The target, a helix-turn-helix transcriptional regulator from Eubacteriales: MDYVDLGRRIRKQRTQRGWTQEALAERVNVSTSFVGHVERGTRKASLETLVSIANVLDVSLDYLLSGSMNSSVIGPMPRGLSTQQRTALKEILTTIQDNLSEWEKDEP

The starting design, an 84-residue minibinder: SNEEEEEEEFETIKAFLDIIKEIYDFLKEMLKKAKPGDKKKKKFIRKAIKQVKKLLRILKENMKKNGYSPEAIDLVEEMIREIQ

This is the structural model for those sequences.
Amino acid sequence: MDYVDLGRRIRKQRTQRGWTQEALAERVNVSTSFVGHVERGTRKASLETLVSIANVLDVSLDYLLSGSMNSSVIGPMPRGLSTQQRTALKEILTTIQDNLSEWEKDEP
Amino acid sequence: SNEEEEEEEFETIKAFLDIIKEIYDFLKEMLKKAKPGDKKKKKFIRKAIKQVKKLLRILKENMKKNGYSPEAIDLVEEMIREIQ
């Protein structure tokens, strides 16, 4: 996974909202230092944390992970993947993102 | 050259599989945490896990059709075995 490109997408979305790294960190419930490392690509965020970031930034997990099919986060995509297979991967990511919020509500 | 192209393909597959592994591990952990009576959550998680397995199988089939190296195909086969 290309953490540098992932971090740049997170930073772009954060700055578009006018938020500092501290503001994003508070909303995701992580340290400001961690956000800085993730945005620079020097630290790996768990999938759970990436979903939290995506939800706070109001973007799809697929977008954050390379919805545009550049060579960065979901891939480089293996050559020969069909549109149907790319759609299936996108559906898996959407399913995770949509249900994680629901699953967290069910947790007492 | 072909060697360089094969190495780039191998690393591409490896990076893709790392992402799939993270997704699978996350789903497996969530299934483990799900309450025994929460049929809706468990059903969603099991469905997502099934989709991951299907994606890997189709990927392997397409890699064979597209002339990927045996080494690259072996990576996918190893992951399929690991998550069974």
């Amino acid at each position: 996974m290309d953490y540098v490109d992932l971090g740049r997408r997170i930073r772009k979305q954060r700055t578009q909202r006018g938020w500092t790294q501290e503001a994003l960190a508070e909303r995701v419930n992580v340290s400001t230092s961690f956000v800085g490392h993730v945005e620079r690509g020097t630290r790996k965020a768990s999938l759970e944390t990436l979903v939290s970031i995506a939800n706070v930034l109001d973007v799809s997990l697929d977008y954050l992970l390379s919805g545009s099919m550049n060579s960065s986060v979901i891939g480089p995509m293996p050559r020969g993947l069909s549109t149907q297979q790319r759609t299936a991967l996108k559906e898996i990511l959407t399913t995770i993102q949509d249900n994680l919020s629901e699953w967290e509500k069910d947790e007492p | 050259s072909n060697e360089e192209e094969e190495e780039e393909e191998f690393e591409t597959i490896k990076a893709f599989l790392d992402i799939i592994k993270e997704i699978y591990d996350f789903l497996k952990e969530m299934l483990k945490k799900a309450k025994p009576g929460d049929k809706k959550k468990k059903k969603f998680i099991r469905k997502a896990i099934k989709q991951v397995k299907k994606l890997l199988r189709i990927l392997k089939e397409n890699m064979k059709k597209n002339g990927y190296s045996p080494e690259a195909i072996d990576l996918v086969e190893e992951m399929i075995r690991e998550i069974q």

The site takes in helical target residues, including Leu47, Leu65 and much of the stretch from Gln84 to Asp106, along with Met1 and a loop around Arg79. The starting design has no reliable placement on it. Structures and binding effects alike are computed, and may be mistaken. Every swap is in the binder.

Problem 1. Is the I23V/D38Q variant predicted to gain or lose affinity compared with the starting design?

Solution. It gains predicted affinity and becomes the running best. The binder now settles into place, with Val23 of helix 1 against target Ile96 and loop residue Gln38 grazing target Glu107. Removing a negative charge near the target's acidic tail may help, but neither swap is tested alone.

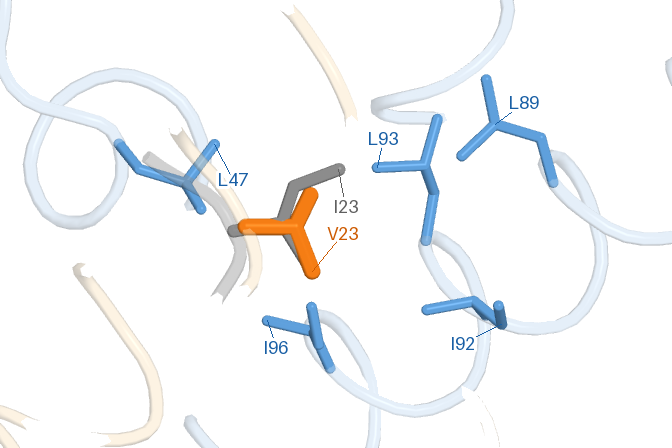
I23V near target Leu47, Ile92 and Ile96, with the old side chain gray, the new one orange and target residues blue. The close-ups each come from a single predicted structure, whose polar contacts are dashed; a bond that most other predictions lack is treated as absent in the text.

Problem 2. What is the predicted effect of N66G on binding?

Solution. Favourable: modelled binding improves, and the swap is kept. In helix 2, Asn66 only brushes target Arg79, and glycine makes no lasting contact. The contacts do not explain the gain.

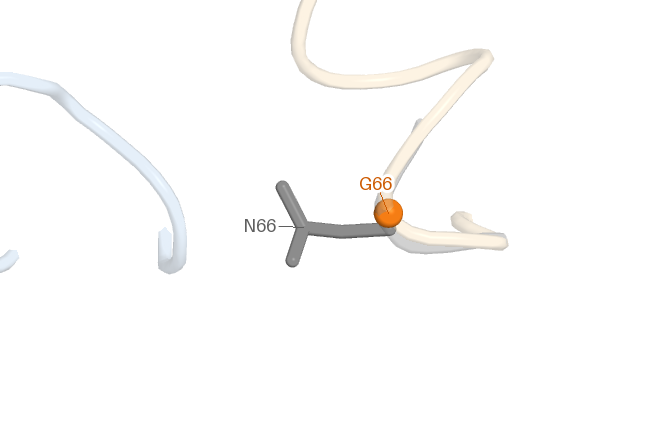
N66G, with the old binder laid onto the new pose and no target residue close enough to draw.

Problem 3. Is the E5A/T12Q variant expected to bind less well than the running best?

Solution. No, it is expected to bind better, and both swaps carry forward. Position 5 stays off the interface. In helix 1, Thr12 merely grazes target Pro78, whereas the longer Gln12 rests on target Ser71 and Val73. Binder Ala15 also gains a backbone hydrogen bond with target Met1. The extra reach may help, though the swaps share the credit.

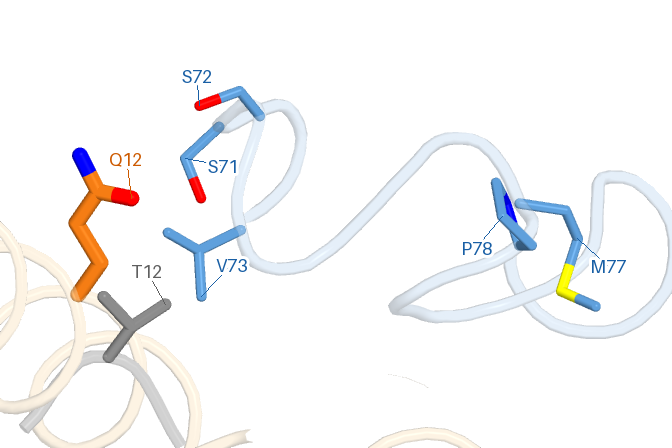
T12Q beside target Ser71, Val73 and Pro78.

Problem 4. How does predicted affinity change with K41R/E82A?

Solution. Predicted affinity falls, so the running best stands. Lys41 in helix 2 hydrogen-bonds to the backbone of target Trp103. Arginine still lies against that residue but trades the bond for a salt bridge with target Asp106, and binder Ala48 and Leu59 each lose a contact. Position 82 never engages the target. The new charge pair apparently fails to cover the losses.

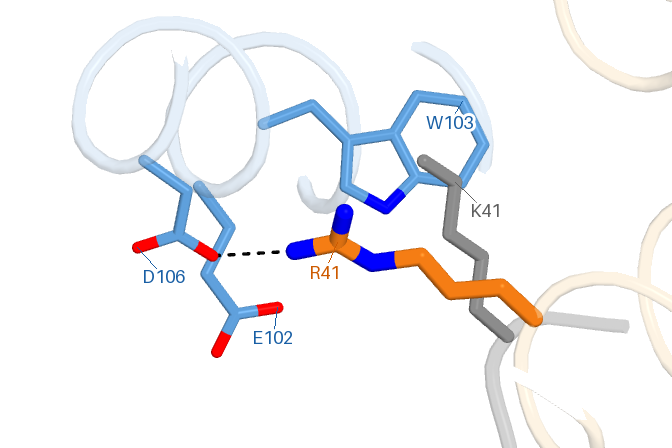
K41R near target Trp103 and Asp106.

Problem 5. Is modelled binding worse or better with Q12M/M30L?

Solution. Worse in the model, and both swaps are dropped. Met12 gives up glutamine's hold on target Ser71 and Val73, only skimming target Ser68 and Ser72. Leu30 in helix 1 meets target Trp103 just as methionine does. The serine-rich patch may suit a greasy side chain poorly, though Leu30 could also contribute.

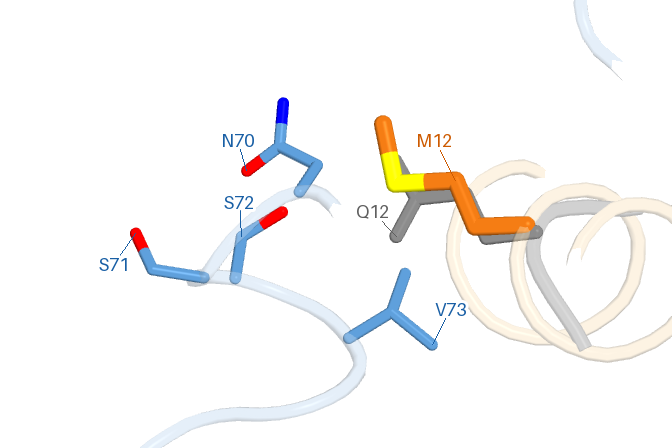
Q12M beside target Ser71, Ser72 and Val73.

Problem 6. Does the I19F/F26L/K39T variant gain or lose predicted affinity compared with the running best?

Solution. It gains predicted affinity, and all three swaps are kept. The binder shifts. In helix 1, Ile19 touches target Met1, Leu65, Ser68 and Met69, while Phe19 lies against target Leu65 and Leu89. The smaller Leu26 retains target Leu47, Glu48 and Ile96 but releases Leu100 and Trp103. Position 39 stays clear.

Binder Phe16 now reaches target Met77 and Pro78, and binder Glu22 hydrogen-bonds to the backbone of target Leu47. Moving the aromatic bulk along the helix plausibly seats it better.

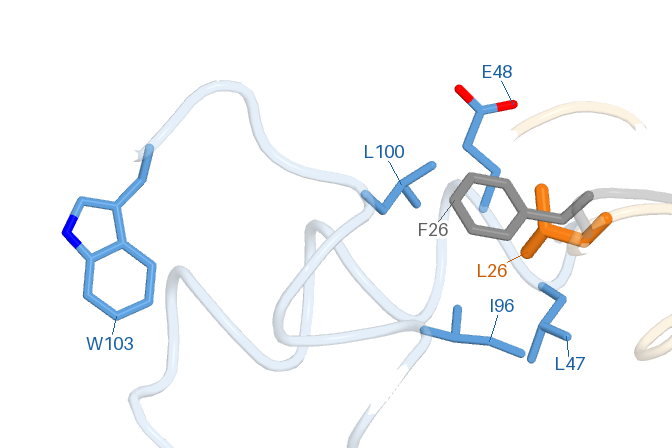
F26L among target Leu47, Glu48, Ile96, Leu100 and Trp103.

Problem 7. What effect is Q38L/A48H expected to have on binding?

Solution. Unfavourable: predicted binding suffers, and the swaps are discarded. Leu38 settles on target Trp103, where glutamine only grazes target Glu102. In helix 2, His48 keeps alanine's contact with target Thr95, adds a hydrogen bond to it and reaches target Ile92. However, binder Lys41 and Gln51 lose hydrogen bonds to target Asn99 and Glu91. Local gains may come at the neighbours' expense.

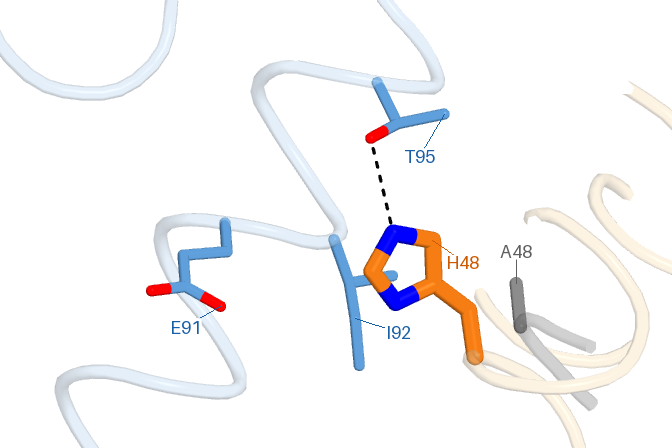
A48H near target Glu91, Ile92 and Thr95.

Problem 8. Is the F16R/L55H variant predicted to bind less well than the running best?

Solution. Yes, far less well by prediction, and it is set aside. Phe16 in helix 1 rests on target Met77, Pro78 and Leu81, and Leu55 in helix 2 on target Leu81 and Leu89. The variant cannot be placed reliably, probably because this oily patch accommodates charged or polar groups poorly.

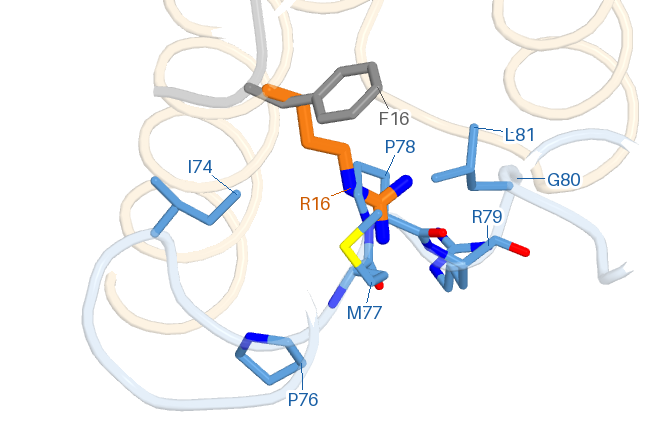
F16R near target Met77, Pro78 and Leu81, with the variant laid onto the earlier pose.

Problem 9. What happens to predicted affinity with A15L/F19V?

Solution. Predicted affinity falls sharply, and the running best stays. Leu15 adds only a glancing touch on target Met69. Val19 leaves phenylalanine's partners, target Leu65 and Leu89, for Ser66 and Met69. The binder moves, and its Glu22 loses hold of target Leu47. Valine may be too small to fill the ring's space.

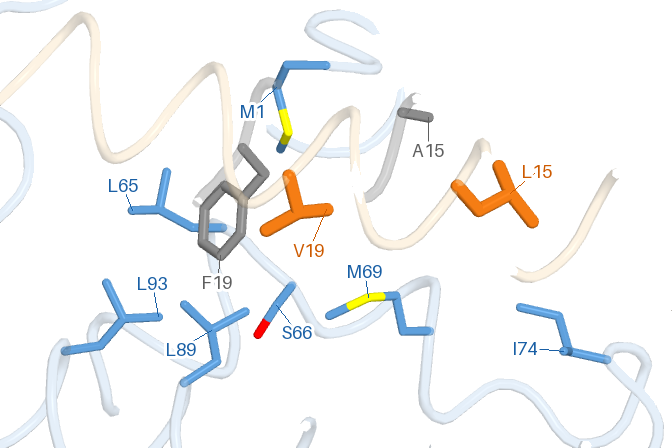
F19V and A15L near target Leu65, Ser66, Met69 and Leu89.

Problem 10. Is binding predicted to be worse or better with A48Q/Y68W?

Solution. Predicted binding is worse, so neither swap stays. Gln48 adds target Ile92 to its Thr95 contact. In the binder's loop, Trp68 preserves tyrosine's packing and hydrogen bond with target Arg79 and adds target Val73. Yet binder Lys41 and Gln51 lose their hydrogen bonds, as in round 7. Both rounds enlarge position 48, suggesting that bulk there disturbs helix 2.

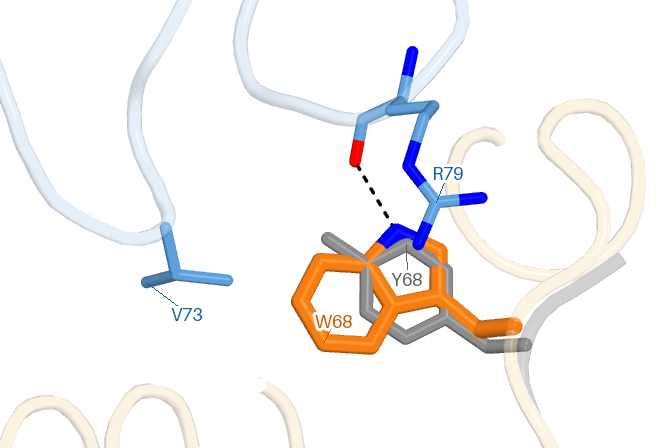
Y68W beside target Val73 and Arg79, with the old binder laid onto the new pose.

Problem 11. Is the F16Q/K41D/L59V variant expected to gain or lose affinity against the running best?

Solution. It loses a great deal of predicted affinity and is dropped. No dependable pose remains. The swaps remove Phe16's ring from the target's Leu81 patch, replace the Lys41 that bonds to target Asn99 with an acid, and shorten Leu59, which lies against target Gly80. Any could be responsible, though round 8 also implicates Phe16.

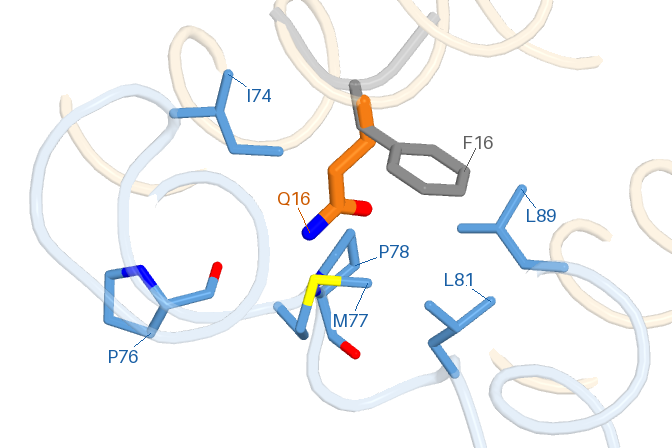
F16Q near target Met77, Pro78 and Leu81, with the variant laid onto the earlier pose.

Problem 12. How does L26E/V52A/I58K affect modelled binding?

Solution. Very unfavourably: modelled binding suffers badly, and the variant is abandoned. Glu26 keeps target Leu47 but loses target Glu48 and Ile96. In helix 2, Ala52 still touches target Ile92, as valine does, while Lys58 loses isoleucine's contact with target Gln85. The pose shifts, perhaps because an acid fits badly between hydrophobic residues and another acid.

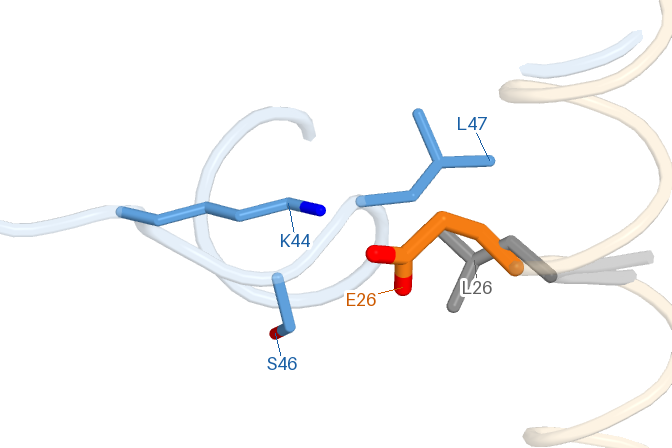
L26E near target Lys44, Ser46 and Leu47, with the old binder laid onto the new pose.

Problem 13. Does the model have the N62S variant binding less well than the running best?

Solution. No, about as well in the model, and the running best is retained. Asn62 in helix 2 hydrogen-bonds to target Gln85 and the backbone of target Gly80, while the shorter serine holds neither. These bonds seem dispensable, perhaps because water can replace them.

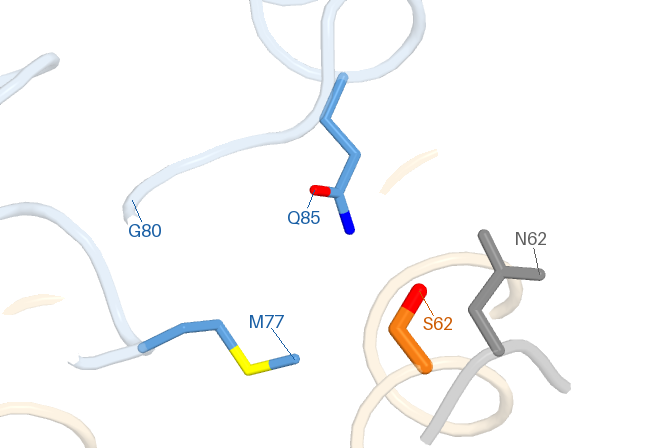
N62S near target Gly80 and Gln85.

Problem 14. Which way does predicted affinity move with E9G/F19E/E22L?

Solution. Predicted affinity falls, and the swaps are left behind. Gly9 forfeits helix 1's salt bridge to target Arg79. Glu19 pairs with target Arg86 but leaves target Leu65 and approaches the like charge of target Asp62. Leu22 exchanges a salt bridge to target Lys44 and a hydrogen bond to target Leu47 for packing on target Met1, Tyr3 and Leu65. The binder shifts, and its new contacts apparently do not compensate.

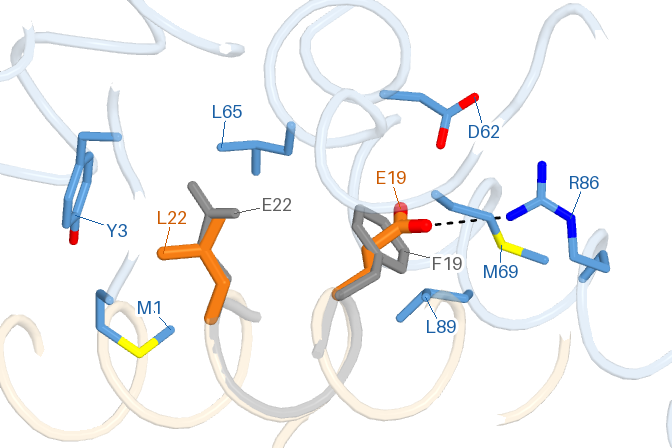
F19E and E22L near target Met1, Asp62, Leu65 and Arg86, with the old binder laid onto the new pose.

Problem 15. Is computed binding worse or better with Q12E?

Solution. Neither; computed binding is about unchanged, and Gln12 stays. Since the move in round 6, glutamine only skims target Ile74 and Pro76, and glutamate likewise skims target Ser72 and Val73. So peripheral a position seems to tolerate charge, even though binder Phe16 and Leu26 shed some contacts.

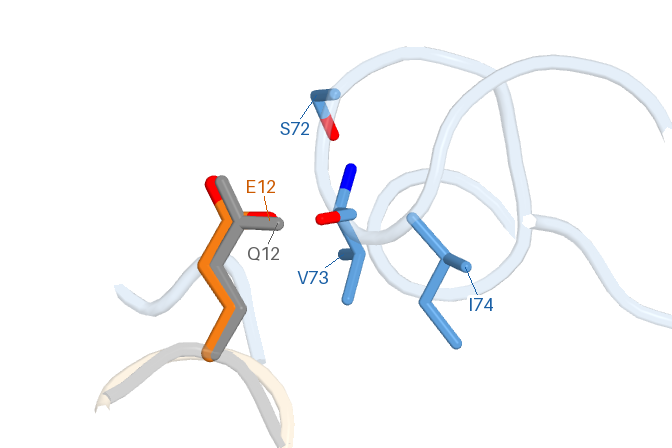
Q12E near target Ser72, Val73 and Ile74, with the old binder laid onto the new pose.

Problem 16. Does the E9D/F44Y variant gain or lose modelled affinity compared with the running best?

Solution. Neither; modelled affinity is roughly conserved, and the swaps are not adopted. Asp9 maintains the salt bridge with target Arg79, suggesting that charge matters more than length here. In helix 2, Tyr44 brushes target Thr95 and Asn99 as lightly as phenylalanine does.

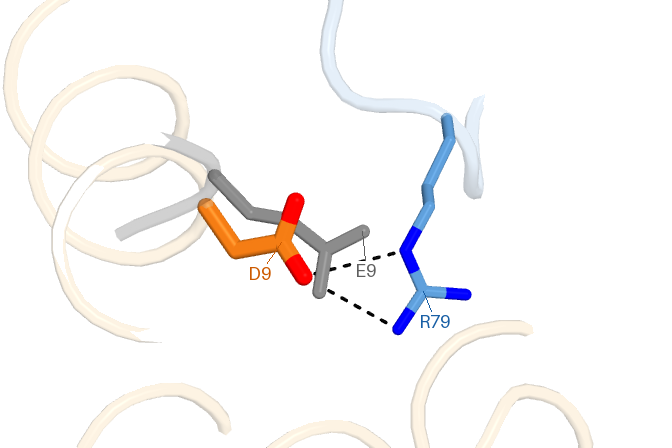
E9D beside target Arg79.

Problem 17. What is the predicted effect of E22V/L26H on binding?

Solution. Strongly unfavourable: predicted binding drops steeply, and the running best holds. The variant has no trustworthy pose. Valine cannot reproduce Glu22's bonds to target Lys44 and Leu47, and histidine brings polarity to Leu26's place against target Leu47 and Ile96. Disturbing both grips on Leu47 plausibly unseats helix 1.

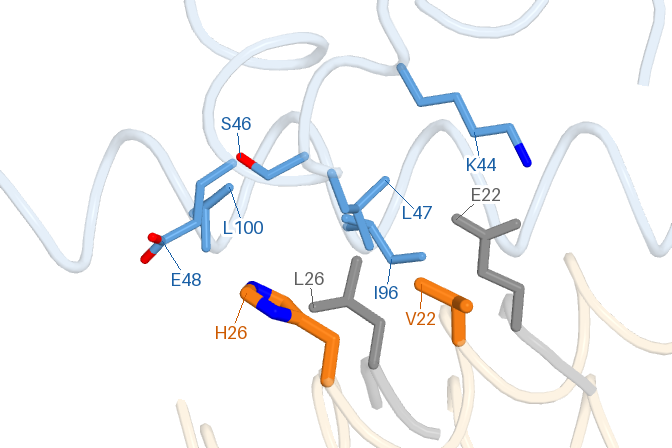
L26H and E22V near target Lys44, Leu47, Glu48 and Ile96.

Problem 18. Is the A15D/I58T variant expected to bind less well than the running best?

Solution. No, it is expected to bind better, and both swaps are kept. Ala15 has no lasting partner in this pose, but Asp15 rests on target Met1 and hydrogen-bonds to its backbone. Thr58 preserves isoleucine's contact with target Gln85, and binder Lys35 gains a salt bridge with target Asp106. The acid may suit the target's amino terminus, though its contribution is not isolated.

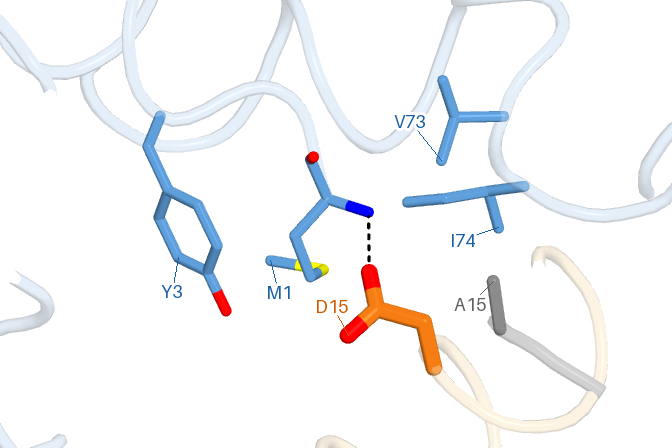
A15D near target Met1 and Tyr3.

The best design overall carries I23V/D38Q, N66G, E5A/T12Q, I19F/F26L/K39T and A15D/I58T. It has a confidently modelled interface and is predicted to bind far better than the starting design.

Its sequence: SNEEAEEEEFEQIKDFLDFIKEVYDLLKEMLKKAKPGQTKKKKFIRKAIKQVKKLLRTLKENMKKGGYSPEAIDLVEEMIREIQ

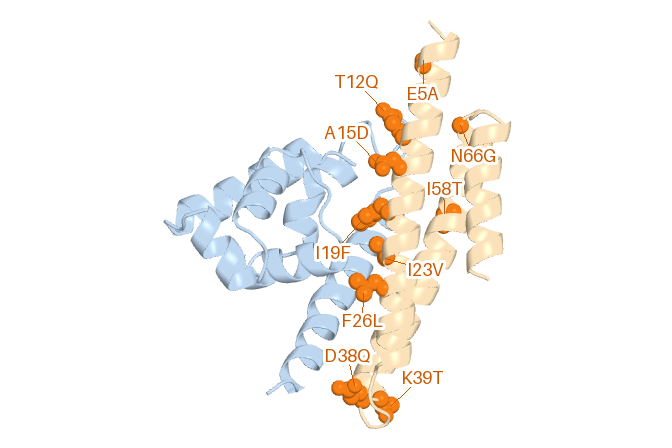
The final complex, with the target pale blue, the binder pale orange and side chains that differ from the start as orange spheres.

The predictions favour a hydrophobic face spanning two binder helices. Phe16 covers target Leu81, Phe19 covers target Leu65 and Met69, and Val23 and Leu26 meet target Leu47. Binder Leu27 and Met30 lie on target Ile96, while Val52 and Leu55 take target Ile92 and Leu89.

Around this core, they favour an acid at binder position 9 for target Arg79, Asp15 for target Met1, Glu22 for target Lys44 and Leu47, and Lys41 and Gln51 for target Asn99 and Glu91. Binder positions 12, 44 and 62 tolerate conservative swaps.

They argue against polar or charged side chains at binder positions 16, 26 and 55, a small or acidic one at 19, a hydrophobic one at 22, and added bulk at 48. These warnings come from combined swaps, so each position's share remains an inference.